# A nanobody against a bacterial DUF4258 protein

Our target is a bacterial DUF4258 domain-containing protein, possibly a single domain of it: MSDKAEPLHTIRALIEQKRYRIRIHAVQHMIKEGFTEDDIVSVMQSGRILENYHEEARCLILGYVTTAASSPTPLHVLCDHSNKDAVDIVTPYIPQKPWWRTETKRGRIQ

Our starting nanobody, numbered sequentially rather than by an antibody scheme: QVQLQESGGGLVQAGGSLRLSCAASGRTDSIIAMGWFRQAPGKEREFVATVILEDGNLVYADFVKGRFTLSRDNAKNMVYLQMNSLKPEDTAVYYCGALRVPDELYLRGLKWYWGQGTQVTVSS

All the structures and binding outcomes we will discuss come from computation, and none from measurement.

## CDR1

We begin with S30G, which is predicted to leave binding about where it was. Neither serine nor glycine makes steady contact with the target from this CDR1 position. Elsewhere, a backbone hydrogen bond between the binder's Tyr106 and the target's Ile22 disappears, at no evident cost. The starting design remains the parent sequence, our best so far.

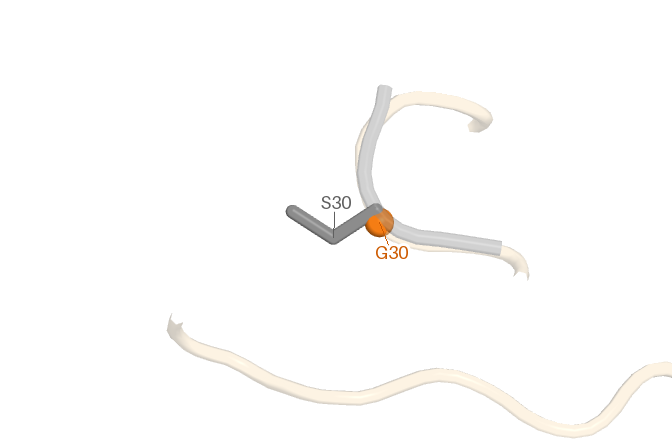
S30G, with no target residue near enough to draw; close-ups show old side chains in gray, new ones in orange and target residues in blue. The close-ups each come from a single predicted structure, whose polar contacts are dashed; only those that persist from model to model count as bonds in the text.

## CDR3 and its partners in CDR2

The next step, R108G, is predicted to impair binding severely. The binder's Arg108, in CDR3, lies against the target's Lys18 and Tyr20 and hydrogen-bonds to the Lys18 backbone. Glycine has no side chain to do either job, and the variant cannot be placed reliably on the target. We keep arginine.

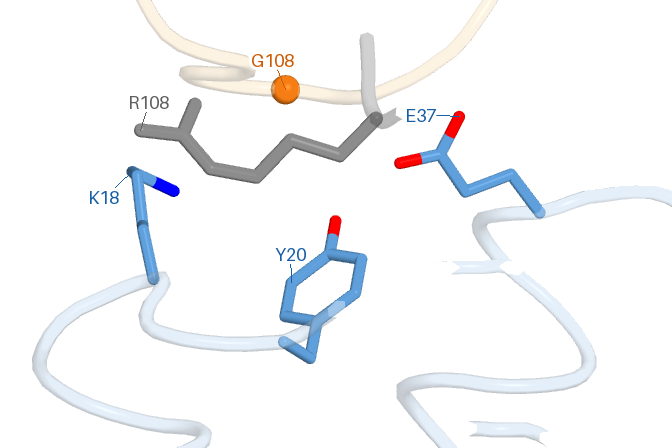
R108G, laid onto the earlier design's pose, with target Lys18, Tyr20 and Glu37.

For L107Y/L110W, both in CDR3, the prediction is impaired binding. The binder's Leu107 rests on the target's Ile22 and shares a backbone hydrogen bond with it; tyrosine touches the target's Arg21 instead. Tryptophan at 110 keeps leucine's contacts with target Met30 and Glu37 and adds Ile22 and Val27. The binder's Tyr106 also loses its bond to Ile22. Perhaps the larger rings push the loop off the target's strand, but we cannot single out either. Both leucines stay.

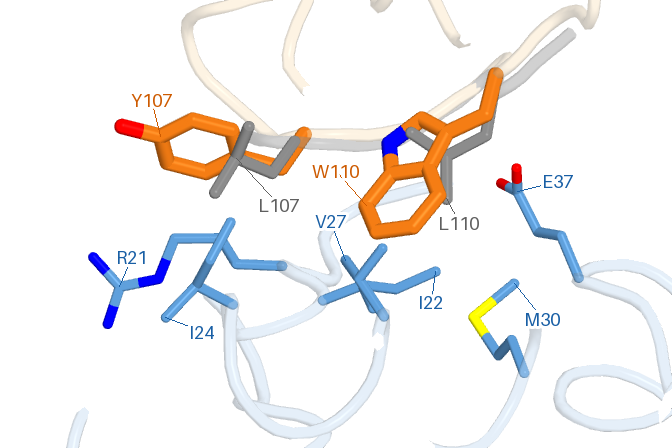
L107Y/L110W, with target Arg21, Ile22, Ile24, Val27, Met30 and Glu37.

V59G/R108K is predicted to impair binding sharply. In CDR2, Val59 covers the target's Gln28 and Lys32, whereas glycine only grazes Lys32. Lysine at 108 preserves the charge but merely brushes target Tyr20 and Glu37, without arginine's hydrogen bond. Two contact sites thin out together, so the blame cannot be divided, and we drop the pair.

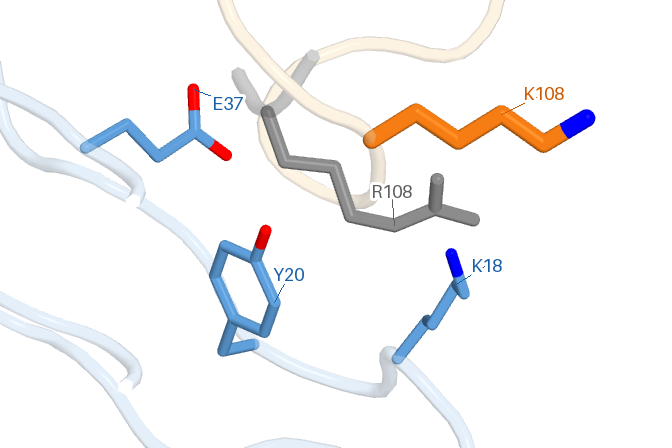
R108K, with target Lys18, Tyr20 and Glu37.

Now L110N: the predicted impairment is large. The binder's Leu110 leans on the target's Met30 while its backbone bonds to the target's Glu37. Asparagine is similar in size but polar, and no dependable bound arrangement emerges. The likely lesson is that this spot needs a greasy side chain, so leucine stays.

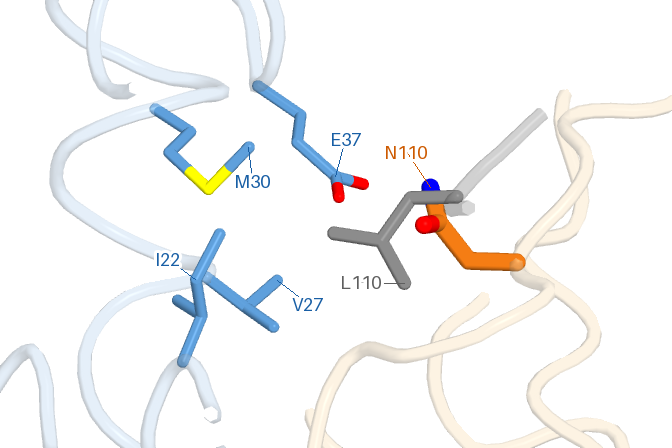
L110N, with target Ile22, Val27, Met30 and Glu37.

With L53W, predicted binding is essentially unchanged. This CDR2 position has no lasting target contact as either leucine or tryptophan, so the extra bulk apparently finds nothing to hold. We keep the parent sequence.

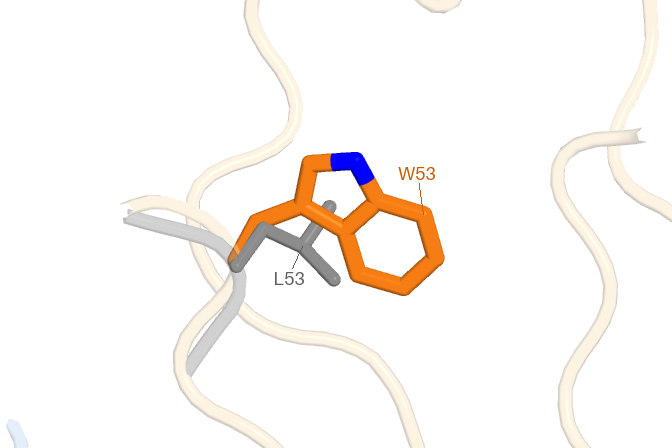
L53W, with no target residue close enough to show.

Back in CDR3, Y106K/R108K is predicted to impair binding. The binder's Tyr106 sits against the target's Arg21 and pairs its backbone with Ile22; lysine only skims that strand, possibly because its charge is unwelcome beside an arginine. This time Lys108 retains the hydrogen bond to the target's Lys18 and the contact with Tyr20, though it no longer nestles against Lys18. Either substitution could contribute, and neither is kept.

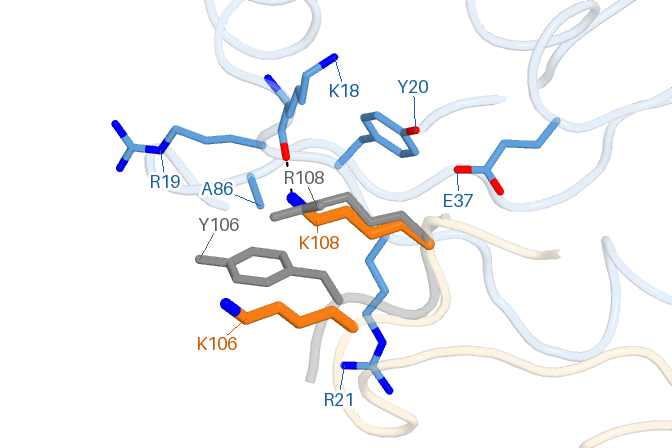
Y106K/R108K, with target Lys18, Arg19, Tyr20, Arg21, Glu37 and Ala86.

The step L99V/R108L, also in CDR3, is predicted to impair binding greatly. The binder's Leu99 has only a glancing contact with the target's Val27, while Arg108 holds target Lys18 and Tyr20. The variant has no trustworthy placement. Leucine cannot make arginine's side-chain hydrogen bond, which fits what we saw with glycine, although Val99 may add to the damage. The parent sequence stands.

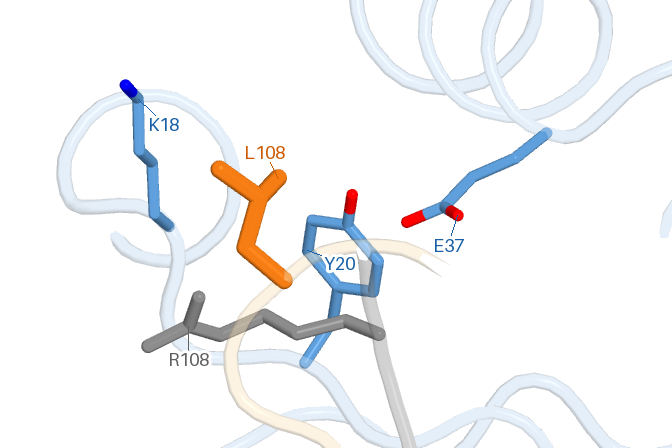
R108L, with target Lys18, Tyr20 and Glu37.

## The rim of the interface

D55N/E104P is predicted to improve binding. In CDR2, Asp55 has no steady contact, and asparagine comes lightly up to the target's Ile24 and Gln28. Position 104, in CDR3, stays clear of the target before and after. These contacts explain little. Proline may stiffen the loop, or shedding negative charge may help, but neither substitution is tested alone. Both enter the parent sequence.

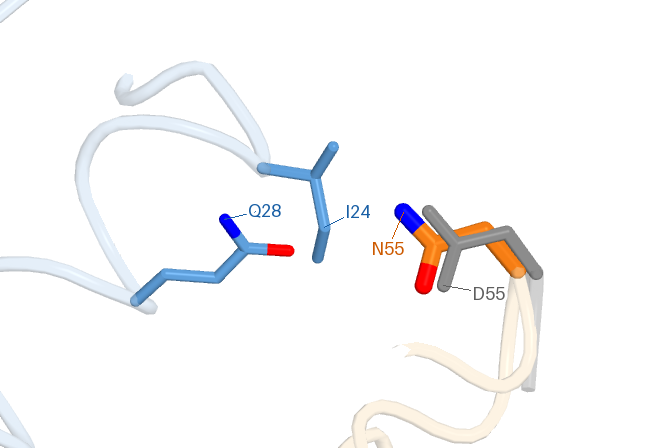
D55N, with target Ile24 and Gln28.

## CDR3 along the target's strand and helices

Y106T, we find, is predicted to improve binding. Threonine keeps both of tyrosine's interactions, the contact with the target's Arg21 and the backbone bond to Ile22. Meanwhile the binder's Leu99 settles against target Ile31, and its Leu107 leaves target Arg23. Threonine's branched side chain favors an extended backbone, which plausibly suits pairing with a strand. We carry it forward.

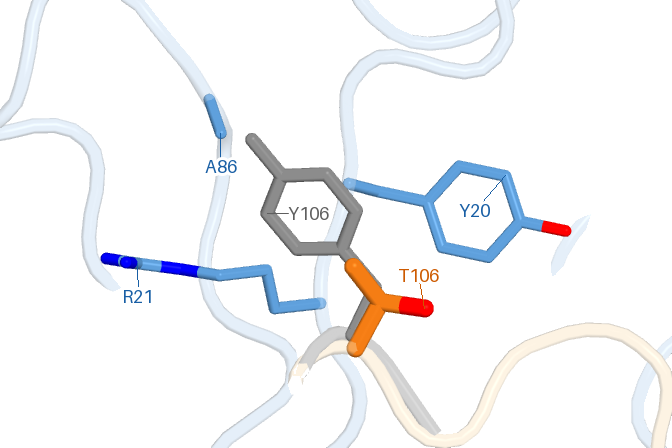
Y106T, with target Tyr20, Arg21 and Ala86.

At the same position, T106G is predicted to impair binding. Glycine hardly reaches the target's Arg21 and loses the bond to Ile22. The binder's Leu107 picks up a backbone bond to Ile22 and a contact with Arg23, but its Leu99 leaves target Ile31 and its Arg108 loses a hydrogen bond to the target's Tyr20 backbone. A floppier residue probably lets the loop shift, so we retain threonine.

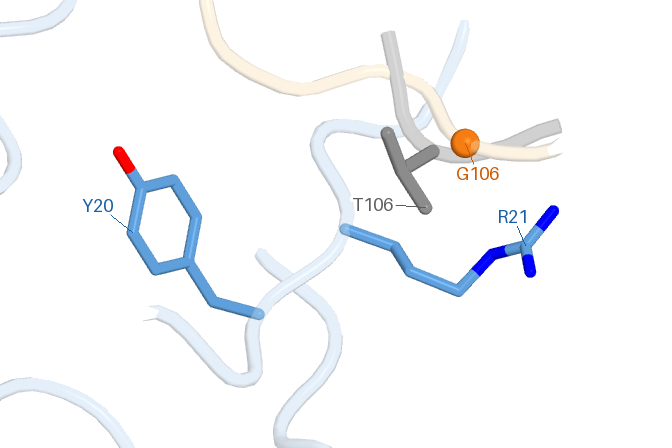
T106G, with target Tyr20 and Arg21.

L110D brings a large predicted impairment. Leucine's contact with the target's Met30 and its backbone bond to Glu37 give way to a negative charge close to that same glutamate. The binder's Arg108 also loses its bond to target Tyr20. Repulsion probably compounds the loss of hydrophobic contact, and we discard the substitution.

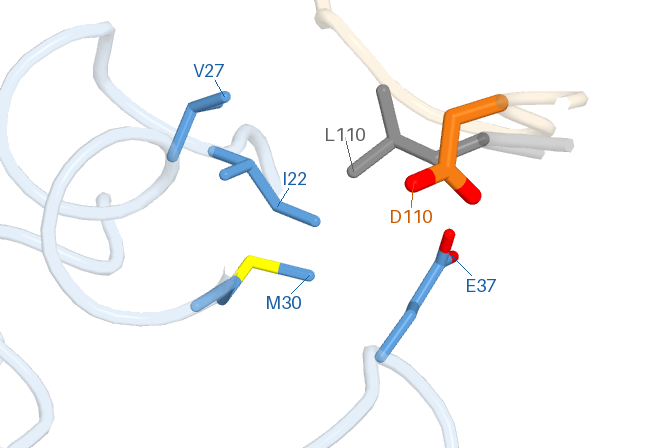
L110D, with target Ile22, Val27, Met30 and Glu37.

## The outskirts of the loops

Next comes P102E, which is predicted to improve binding. Neither proline nor glutamate at this CDR3 position touches the target steadily, so the contacts offer no explanation. An effect on loop shape is conceivable. Glu102 joins the parent sequence.

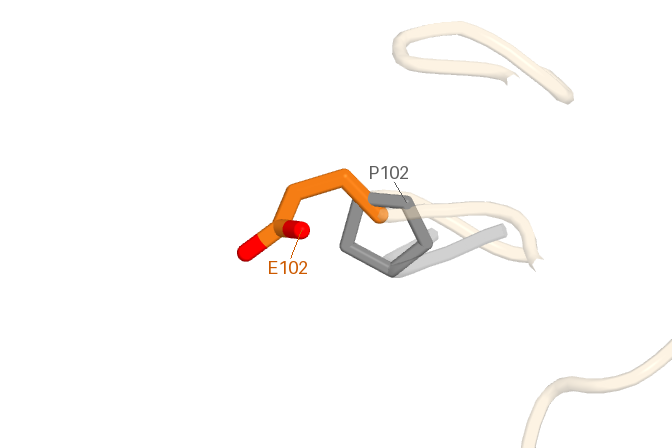
P102E, with no target residue within drawing range.

E54M makes no real difference to predicted binding. Glutamate and methionine alike just brush the target's Ile24 from CDR2, seemingly too lightly for charge or greasiness to matter. Glu54 stays.

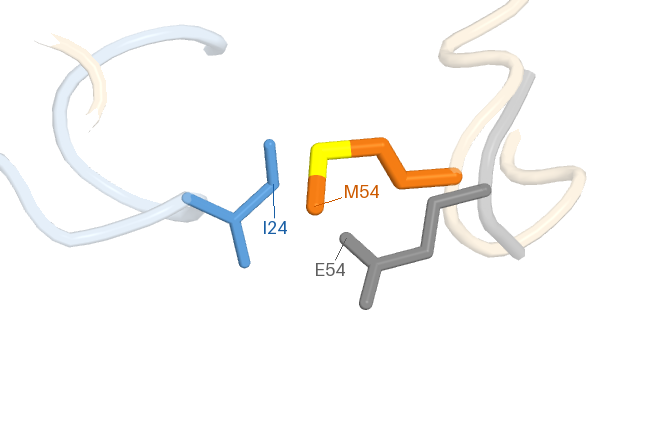
E54M, with target Ile24.

## Against the target's helical face

I52S is predicted to impair binding. The binder's Ile52, in CDR2, rests against the target's Ile24 and Gln28, and the small, polar serine holds neither. The hydrogen bond from binder Asn57 to target Gln28 goes too, as does the salt bridge from framework Asp62 to target Lys32. Isoleucine appears to seat this whole side of the nanobody, so we keep it.

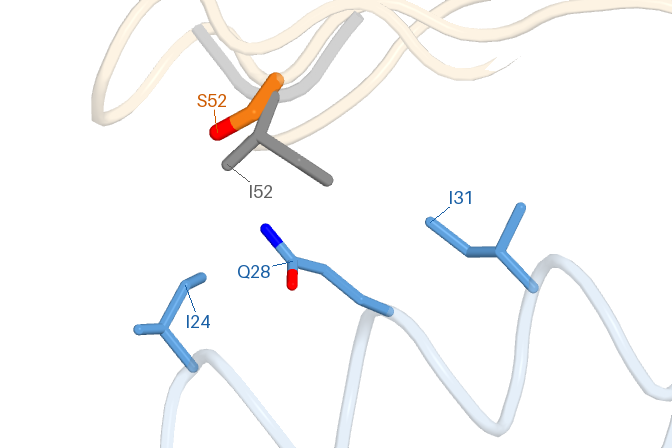
I52S, with target Ile24, Gln28 and Ile31.

For L110I, predicted binding holds level. Isoleucine reproduces leucine's contact with the target's Met30 and its backbone bond to Glu37. Set beside asparagine and aspartate, this suggests that hydrophobic character matters more here than exact branching. The parent sequence keeps leucine.

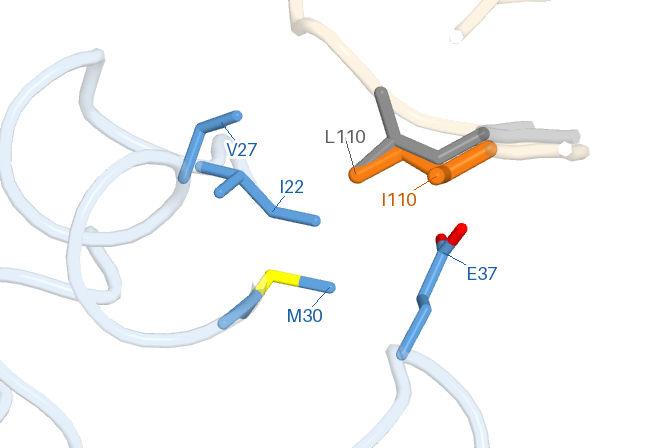
L110I, with target Ile22, Val27, Met30 and Glu37.

T50L is predicted to impair binding heavily. Threonine and leucine at this CDR2 position both contact the target's Ile31, so the contacts alone do not account for the drop. The larger leucine may crowd a snug site, since the binder's Phe47, Leu99 and Trp112 meet that same residue. Thr50 stays.

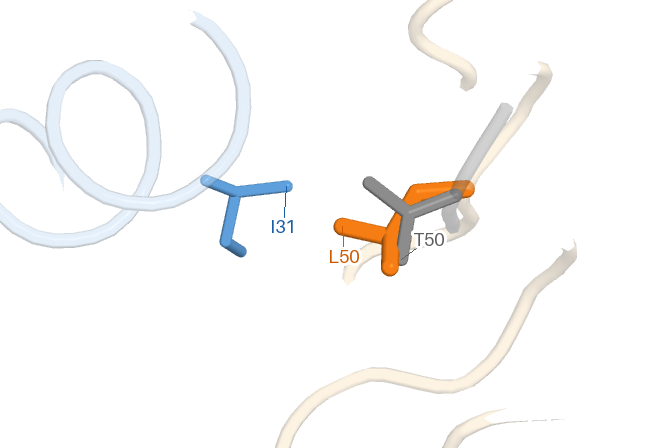
T50L, with target Ile31.

## The complex as a whole

The best design carries D55N/P102E/E104P/Y106T. It is predicted to bind far better than the starting nanobody, and its interface is modelled with confidence.

Here is its sequence: QVQLQESGGGLVQAGGSLRLSCAASGRTDSIIAMGWFRQAPGKEREFVATVILENGNLVYADFVKGRFTLSRDNAKNMVYLQMNSLKPEDTAVYYCGALRVEDPLTLRGLKWYWGQGTQVTVSS

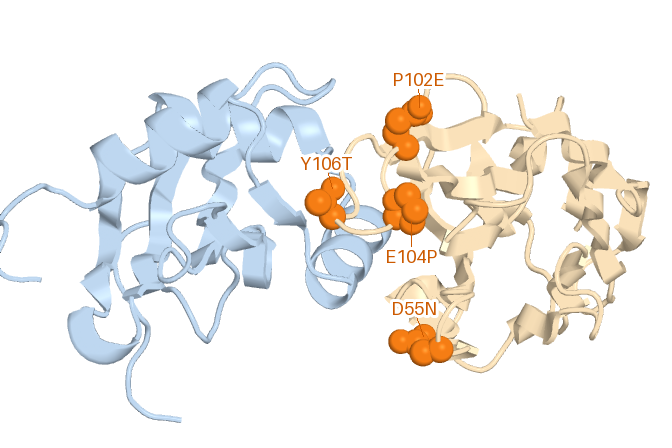
The whole final complex, with the target in pale blue, the binder in pale orange and side chains that differ from the start as orange spheres.

## What this target wants from a binder

Along the target's strand, the predictions favor a CDR3 that offers backbone hydrogen bonds. Threonine is the best residue tried at binder position 106, where it meets target Arg21 and Ile22, with Leu107 beside it covering Ile22 and Ile24. At 108 they favor arginine, which bonds to the backbone of target Lys18 and Tyr20. Every variant lacking it fares worse, though only glycine is tested alone. Binder position 110 calls for leucine or isoleucine against target Met30, while the backbone at 109 and 110 engages target Glu37.

On the helical face, the predictions favor close, largely hydrophobic contact. The binder's Phe47, Thr50, Leu99 and Trp112 surround target Ile31, its Ile32 meets Val27, and its Ile52 covers Ile24 and Gln28. The binder's Asn57 adds a hydrogen bond to target Gln28, and its Val59 and Asp62 hold target Lys32 by contact and salt bridge.

The predictions argue against glycine at binder positions 106 and 108, polar or acidic residues at 110, serine at 52, leucine at 50, and large aromatics at 107 and 110 together. Positions 30, 53 and 54 tolerate the substitutions tried without gain. Still, the edges deserve attention: Glu102, and Asn55 together with Pro104, improve predicted binding while making little or no contact with the target.